# Editing a nanobody against chloramphenicol acetyltransferase

The target is chloramphenicol acetyltransferase from Hyphomicrobiales.

Target sequence: MTRSTRLNADYLSDAELAALEWGALGSNVRIHATCVINNSDRIFIGDNVRIDPYCVISVGSRLTIGSFVHIATGVSILGAGEVTVSNFAGISQGTRLISSTDDFSGRAMTGPLVPDDLKAVIHGPIVIGEHAVIGANTIVLPGTKVNDGATVGALSLVNRDLEPWTVNAGIPARRVRDRDREPERLAQDLRLRLRPSDSREG

Starting nanobody sequence: QVQLQESGGGLVQPGGSLRLSCAASGSIGRIIFIGWYRQPPGKQREWVATINKNGKLSYADSVKGRFAISRDNAKNTVYLQMNDLKPEDTAVYYCNAFEGMTNSWGQGTQVTVSS

Predicted complex (target, then binder):
Amino acid sequence: MTRSTRLNADYLSDAELAALEWGALGSNVRIHATCVINNSDRIFIGDNVRIDPYCVISVGSRLTIGSFVHIATGVSILGAGEVTVSNFAGISQGTRLISSTDDFSGRAMTGPLVPDDLKAVIHGPIVIGEHAVIGANTIVLPGTKVNDGATVGALSLVNRDLEPWTVNAGIPARRVRDRDREPERLAQDLRLRLRPSDSREG
Amino acid sequence: QVQLQESGGGLVQPGGSLRLSCAASGSIGRIIFIGWYRQPPGKQREWVATINKNGKLSYADSVKGRFAISRDNAKNTVYLQMNDLKPEDTAVYYCNAFEGMTNSWGQGTQVTVSS
Repeated sequence: MTRSTRLNADYLSDAELAALEWGALGSNVRIHATCVINNSDRIFIGDNVRIDPYCVISVGSRLTIGSFVHIATGVSILGAGEVTVSNFAGISQGTRLISSTDDFSGRAMTGPLVPDDLKAVIHGPIVIGEHAVIGANTIVLPGTKVNDGATVGALSLVNRDLEPWTVNAGIPARRVRDRDREPERLAQDLRLRLRPSDSREG
Repeated sequence: QVQLQESGGGLVQPGGSLRLSCAASGSIGRIIFIGWYRQPPGKQREWVATINKNGKLSYADSVKGRFAISRDNAKNTVYLQMNDLKPEDTAVYYCNAFEGMTNSWGQGTQVTVSS
């Protein structure tokens, strides 16, 4: 057995992607061969998406990834809650989107091997809004909406909703200042470039 | 962009059935997937069922075996057949379509399952 493909590994080919059963798969989707992906039939992906090496995606419910999304290396998306990563969102290296958690108060047991009736697992959705950017090694907890345009600095904890078009950071993350909305205007320019200007070619 | 109009909601007793319709119109380009979400009273919107461009059907666990999504391409309409309805299925049901950069939602149709 050769090990040469473990060095210089590449993104999955179109054929390799098609061999998995996706909920939906758009055009120009690149997923690195080193990713671990469970329940691909619950994962719905738009156009122009890149998922970099060593991501772990194991969802117990639906994961929706929009278009023009970058999920950088080492990102984890885990839990039984619904997760949405909207158009133009970016998830930076090592970030964890965690849609399920055990009860930490001591009123119930914890862990996946304990019967469900002895636990109090909290499931909550995670929404990463359009143009939102999550900084490296950040943790996003269940039931959290990072609204459109919000950014989160590296090494942050997001334990509550973040307001649209704000810059946030910290443990836990708090608003630092407003974010310029120019990305929205630039996205309109991109949309115009991608519209069919003439259907004759197609 | 795609315009979506839901219909078929109403009041039904537990164990009953309803069929929801989502008529798609306007600029019907390359829909990558289309389906149904619902928002129960006082709760966040949750996924129900989806049909992708290749006809593959996907369901949330809570409705699997009871609900069936289907599509009539000639009418550009997606249906949600809901059987064995339970009080927990009470919600506003929304049609959702994703076409590349556009994520379109309908206005919603109310389904009430009263005991």

All structures and all changes in binding described here are computed predictions, not laboratory measurements.

## Phe33 to Leu, Thr50 to Val and Gly100 to Asp

Residues are numbered sequentially along each chain. In the parent sequence, Phe33 in CDR1 packs against Ala24, Phe44 and Thr64 of the target. Thr50 in CDR2 rests on the target's Phe44 and hydrogen-bonds to its Arg62, while Gly100 in CDR3 makes a backbone hydrogen bond to its Ser67. This mutant changes all three.

The combination is predicted to be severely damaging. The model no longer settles on a reliable placement for the mutant, so no new contacts can be read. Valine cannot replace threonine's hydrogen bond, which may contribute, but the three edits are not separated here.

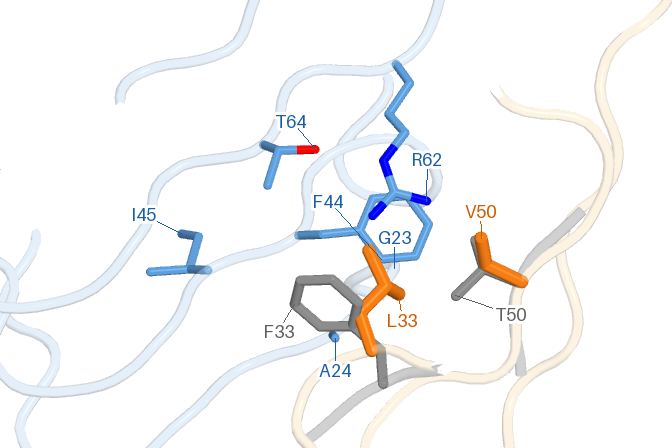
Phe33 to Leu and Thr50 to Val, laid onto the starting pose, with old side chains gray, new ones orange and target residues blue, including Ala24, Phe44, Arg62 and Thr64. These views use one predicted model apiece and draw its polar contacts as dashes; the text follows the consensus of the predictions, so the two can differ.

## Phe33 to Thr

This mutant changes only Phe33, the aromatic residue that packs against the target's Ala24, Phe44 and Thr64.

The single edit is expected to reduce affinity greatly, and again the predicted complex has no dependable arrangement. Threonine is smaller and more polar than phenylalanine, so it probably gives this greasy patch of the target too little to hold.

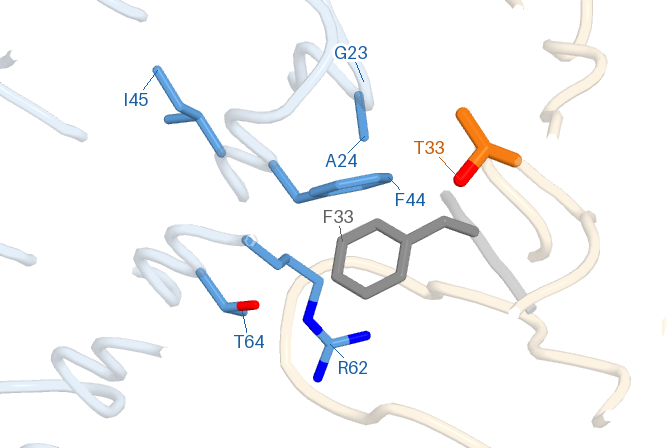
Close-up of Phe33 to Thr, with target residues including Ala24, Phe44 and Thr64.

## Phe98 to Met, Met101 to Ile and Asn103 to Glu

All three edits fall in CDR3. Phe98 packs against the target's Gly46, Gly66 and Asn87. Met101 packs against Phe68, Phe88 and Arg191 of the target, and its backbone hydrogen-bonds to the target's Asn87. Asn103 has no lasting contact.

This mutant is a better predicted binder, and its three edits carry forward into the parent sequence. Met98 touches the target more lightly than Phe98 did, now only at Gly66 and Asn87. Ile101 keeps the contacts of Met101 and adds Ser67, while Glu103 still touches nothing steadily. The gain may come from the compact, greasy isoleucine, but no mutant tests it alone.

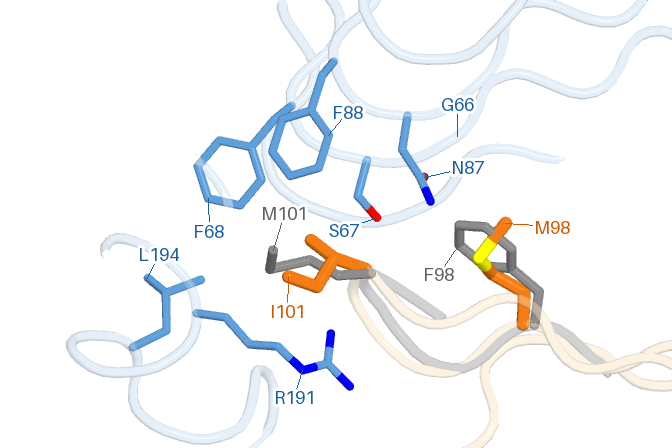
Close-up of Met101 to Ile and Phe98 to Met, with target residues including Gly66, Ser67, Phe68, Asn87, Phe88 and Arg191.

## Arg30 to His, Thr50 to Leu and Ser58 to Leu

Arg30 in CDR1 has no steady contact with the target. Thr50 packs on the target's Phe44 and hydrogen-bonds to its Arg62, and Ser58 in CDR2 also packs on that Phe44.

Together these edits are predicted to be strongly damaging, and the pose is lost. Leucine at position 50 cannot make the side-chain hydrogen bond to Arg62, a plausible part of the cost, though the blame cannot be divided among the three.

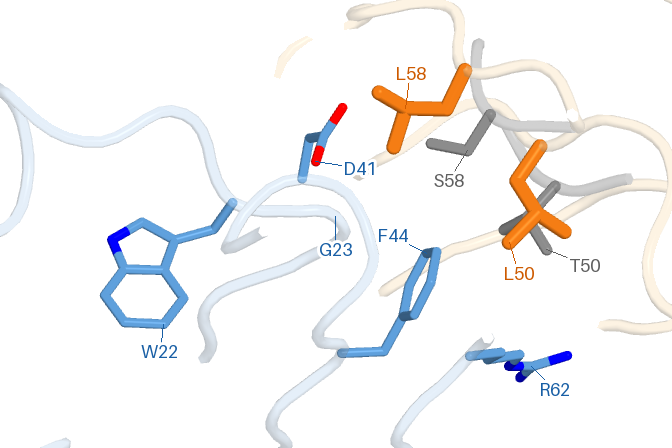
Close-up of Ser58 to Leu and Thr50 to Leu, with target residues including Phe44 and Arg62.

## Ile32 to Leu

Ile32 in CDR1 packs against the target's Gly46. The edit swaps it for another greasy side chain of the same size.

For so modest a change, the predicted loss of affinity is large. Leu32 still packs on Gly46, and the binder's Lys56 even gains a contact with the target's Asp41. The contacts therefore do not explain the result.

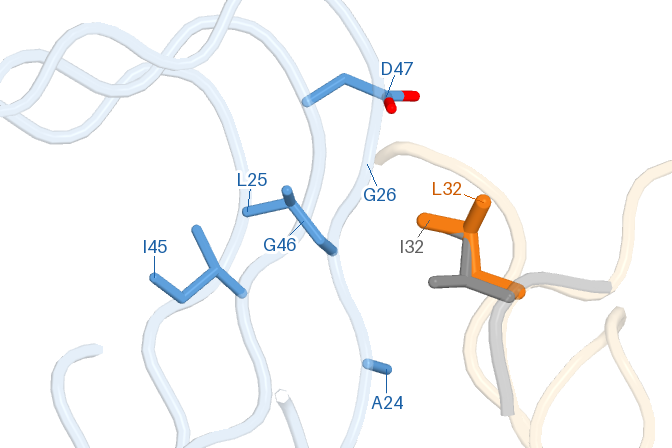
Close-up of Ile32 to Leu, with target residues including Gly46 and its neighbors Ile45 and Asp47.

## Arg30 to Lys

Arg30, which has no steady contact in the parent sequence, becomes lysine, keeping its positive charge.

The edit is predicted to be tolerated, with affinity about the same, and the parent sequence stays as it is. Lys30 also finds no steady partner, which fits the lack of effect.

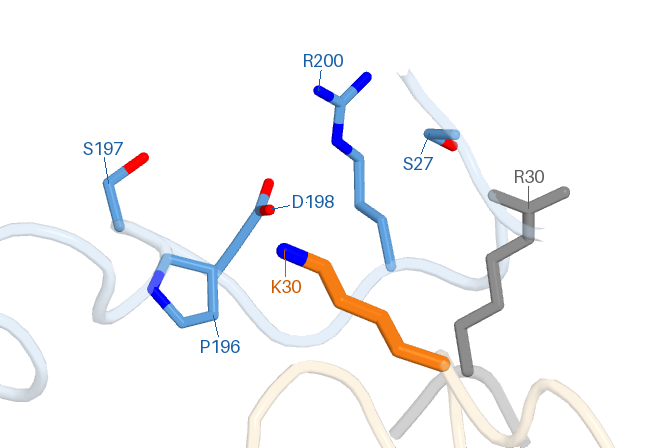
Close-up of Arg30 to Lys, with target residues including Ser27, Asp198 and Arg200.

## Phe33 to Ala, Asn52 to Lys and Ile101 to Leu

Phe33 packs on the target's Ala24 and Phe44. Asn52 in CDR2 uses its side chain to hydrogen-bond to the backbone of the target's Gly23, and also packs on Ala24. Ile101 packs on Ser67, Phe68, Phe88 and Arg191, with a backbone hydrogen bond to Asn87.

This mutant is a far poorer predicted binder, without a trustworthy pose. Alanine removes nearly all of the bulk at position 33, which probably hurts, but the shares of the other two edits remain unknown.

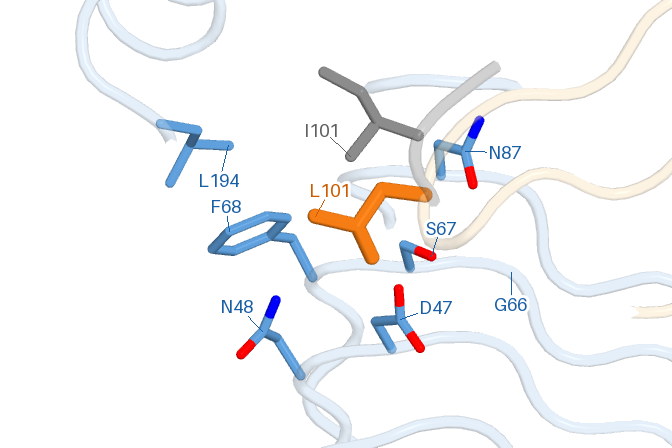
Ile101 to Leu, laid onto the parent pose, with target residues including Ser67, Phe68 and Asn87.

## Phe33 to Gln

Here Phe33 alone is replaced, this time by a longer polar side chain. The phenylalanine packs on the target's Ala24 and Phe44.

Affinity is expected to fall sharply, and the model again finds no convincing arrangement. Glutamine has more length than threonine but is still polar and not aromatic, so length alone does not appear to satisfy this site.

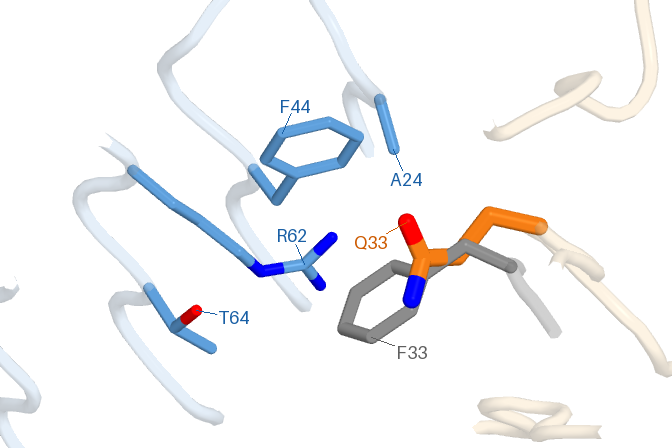
Close-up of Phe33 to Gln, with target residues Ala24, Phe44, Arg62 and Thr64.

## Arg30 to Glu

Arg30 still has no steady contact with the target, and this edit reverses its charge.

The predicted effect is close to neutral, so the parent sequence is unchanged. Glu30 makes no lasting contact either. In this context, the charge at position 30 seems to matter little.

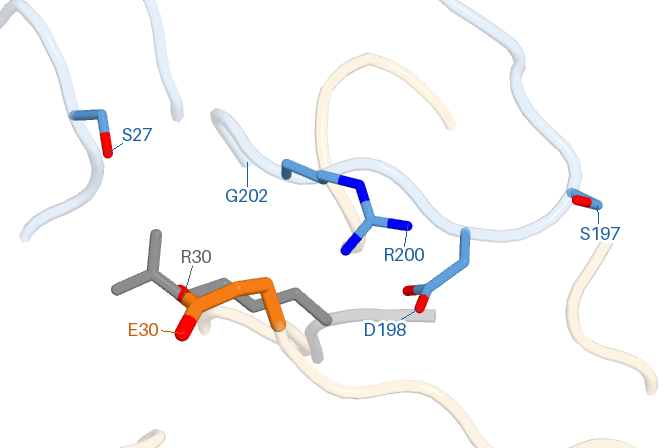
Close-up of Arg30 to Glu, with target residues including Ser27, Asp198 and Arg200.

## Phe33 to Trp

The parent's Phe33, packed on the target's Ala24 and Phe44, is exchanged for a larger aromatic residue.

The edit is predicted to be advantageous, and Trp33 joins the parent sequence. It keeps both contacts and adds Ile45 and Thr64 of the target, while the binder's Met98 now packs on Gly66. The wider aromatic surface likely covers more of the greasy patch.

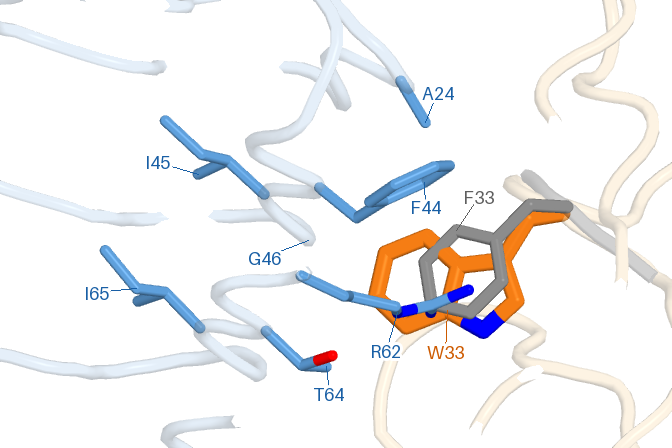
Close-up of Phe33 to Trp, with target residues including Ala24, Phe44, Ile45 and Thr64.

## Lys53 to Trp and Lys56 to Leu

Both lysines lie in CDR2. Lys53 only brushes the target's Leu25, Gly26 and Ser27. Lys56 forms a salt bridge with the target's Glu21 and packs on its Trp22.

The pair is expected to reduce affinity greatly. Trp53 grazes Leu25 alone, and Leu56 has only slight contact with Glu21 and Trp22. A new hydrogen bond from the binder's Arg30 to the target's Ser27 does not make up the difference. Uncharged leucine cannot form the salt bridge, a likely part of the loss, although the edits were not tried apart.

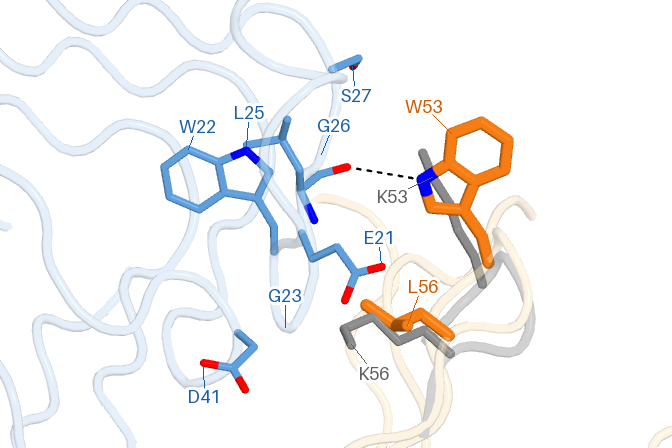
Close-up of Lys56 to Leu and Lys53 to Trp, with target residues including Glu21, Trp22, Leu25 and Ser27.

## Thr102 to Val

Thr102 in CDR3 lightly touches the target's Arg191. Valine has a similar size but lacks the hydroxyl group.

This edit is predicted to be tolerated, leaving affinity essentially level and the parent sequence as it was. Val102 makes the same light contact, so the hydroxyl does not appear to be needed.

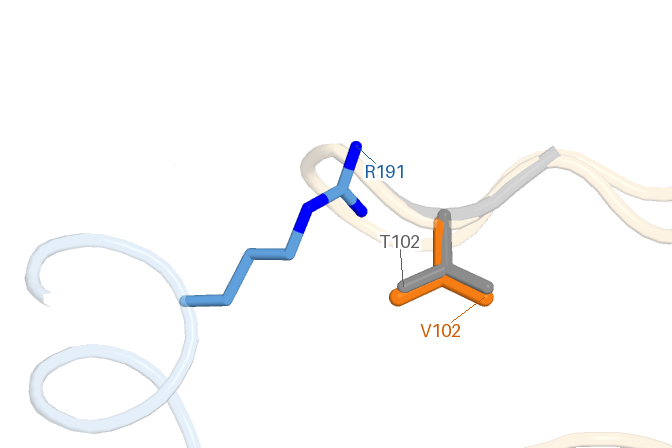
Close-up of Thr102 to Val beside the target's Arg191.

## Ile32 to Leu and Lys53 to Ile

Ile32 packs on the target's Gly46, and Lys53 brushes Leu25, Gly26 and Ser27. Both change together, in a parent sequence that now carries Trp33.

The mutant is a better predicted binder, and both edits carry forward. Leu32 keeps its place on Gly46, while Ile53 has no steady contact. Elsewhere, the binder's Arg30 gains a salt bridge with the target's Asp47, and Trp33 reaches Gly46. Met98 loses its packing on Gly66, and Ile101 loses a backbone hydrogen bond to Arg191. The new salt bridge may account for some of the gain. Leu32 alone looked damaging beside Phe33, so its effect seems to depend on its surroundings.

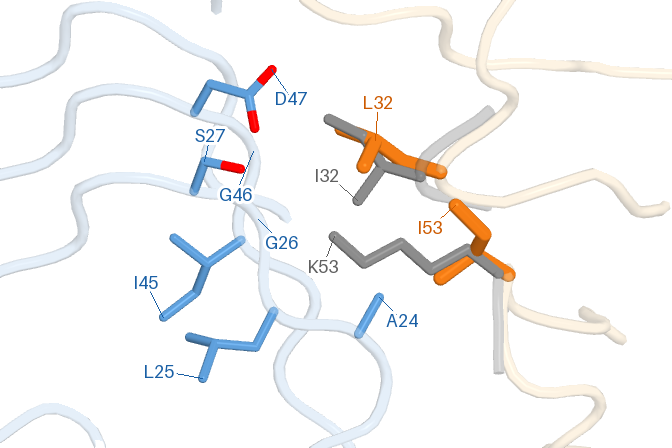
Close-up of Ile32 to Leu and Lys53 to Ile, with target residues including Leu25, Gly26, Ser27, Gly46 and Asp47.

## Arg30 to His and Trp33 to Gln

In the current parent sequence, Arg30 hydrogen-bonds to the target's Ser27 and forms a salt bridge with its Asp47. Trp33 packs on Ala24, Phe44, Ile45, Gly46 and Thr64.

Changing both is predicted to be highly damaging, with no reliable pose left to examine. Loss of the large aromatic at position 33 is a probable contributor, in line with the earlier glutamine mutant, but the histidine's share is unclear.

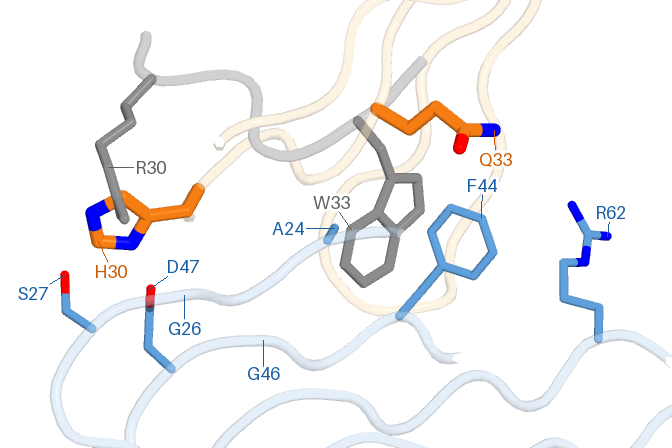
Close-up of Trp33 to Gln and Arg30 to His, with target residues including Ser27, Phe44, Gly46 and Asp47.

## Arg30 to Asn

This mutant changes Arg30 alone, the residue joined to the target's Ser27 and Asp47.

It is a poorer predicted binder, by a clear but not extreme margin. Asn30 has no steady contact. Met98 regains its packing on Gly66, and Ile101 regains Ser67 and the backbone hydrogen bond to Arg191, yet these do not compensate. Asparagine carries no charge, so it cannot replace the salt bridge to Asp47.

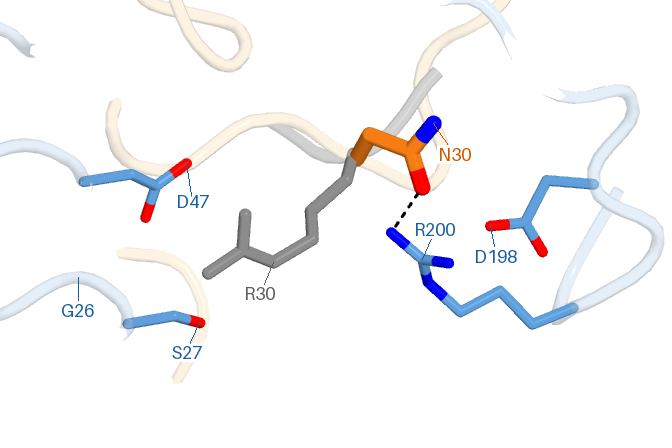
Close-up of Arg30 to Asn, with target residues including Ser27 and Asp47.

## Gly100 to Phe

Gly100 has no side chain and meets the target through a backbone hydrogen bond to Ser67. The edit puts a large aromatic there.

Affinity is expected to drop steeply. Phe100 packs on the target's Leu194, and Ile101 gains contacts with Ser67 and Arg191, but the backbone hydrogen bond from position 100 disappears. The bulk of phenylalanine may be what this tight spot cannot accept.

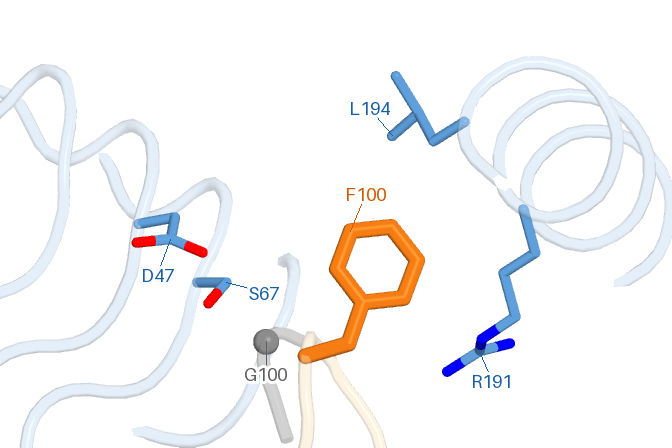
Close-up of Gly100 to Phe, with target residues Asp47, Ser67, Arg191 and Leu194.

## Arg30 to Ser and Ile101 to Val

Arg30 again holds the target's Ser27 and Asp47. Ile101 packs on Phe68, Phe88 and Arg191, and its backbone hydrogen-bonds to Asn87.

The double mutant is predicted to be far weaker. Ser30 has no steady contact. Val101 gains Ser67 and a backbone hydrogen bond to Arg191, but no longer packs on Phe88. The binder's Lys64 also moves out of range of the like-charged Arg42, without rescuing the mutant. Loss of arginine's charge probably contributes, as with asparagine; valine's part is not isolated.

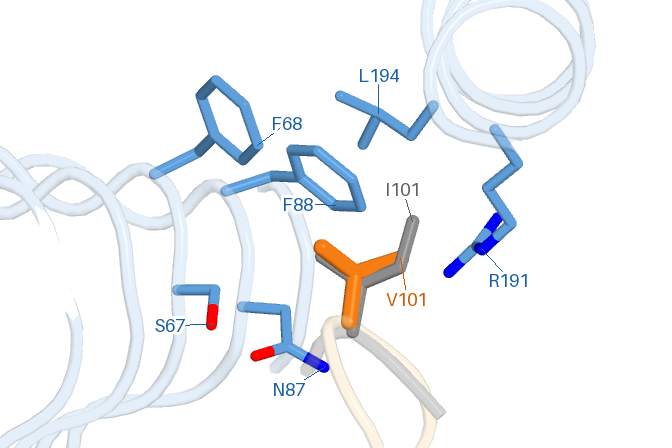
Close-up of Ile101 to Val, with target residues including Ser67, Phe68, Asn87, Phe88 and Arg191.

## The final design

The best design is the parent sequence that came out of the Ile32 to Leu and Lys53 to Ile mutant. Relative to the start, it carries Leu32, Trp33, Ile53, Met98, Ile101 and Glu103, and it is predicted to bind far better.

Final nanobody sequence: QVQLQESGGGLVQPGGSLRLSCAASGSIGRILWIGWYRQPPGKQREWVATININGKLSYADSVKGRFAISRDNAKNTVYLQMNDLKPEDTAVYYCNAMEGITESWGQGTQVTVSS

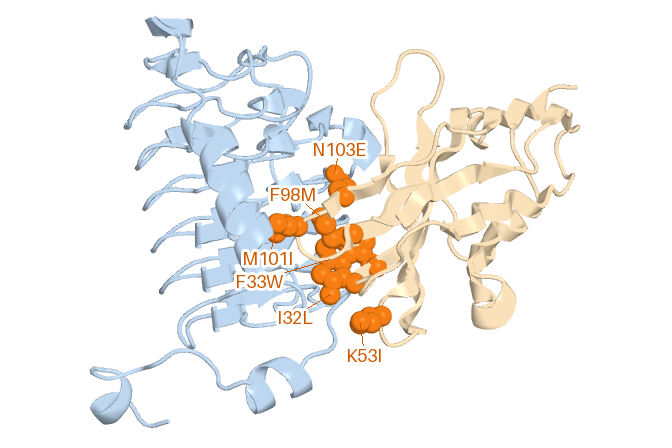
The whole final complex, with the target pale blue, the binder pale orange and the side chains that differ from the start shown as orange spheres.

## What this target wants from a binder

The predictions favor a large aromatic at position 33, set against the target's Ala24, Phe44, Ile45, Gly46 and Thr64. Tryptophan does better than phenylalanine, while threonine and glutamine fail as single edits. Leucine and alanine appear only in failed combinations.

At position 30, arginine is worth keeping once it reaches the target's Asp47 and Ser27. Before that contact forms, lysine and glutamate are equally acceptable. Position 100 favors glycine: phenylalanine fails alone, and aspartate fails in company.

Other lessons are less certain because the edits came together. Keeping Thr50 for the target's Arg62, Lys56 for its Glu21 and Asn52 for the backbone of its Gly23 is the cautious choice. Isoleucine at position 101 suits the pocket around Phe68 and Phe88, though its advantage over methionine, leucine or valine was never isolated. Leucine at position 32 is favored only alongside Trp33 and Ile53. Position 102 accepts either threonine or valine.

Overall, the predictions favor broad aromatic packing at the center, with well-placed positive charges around it. They advise against small or polar residues at position 33, bulk at position 100 and giving up a charge that already has a partner.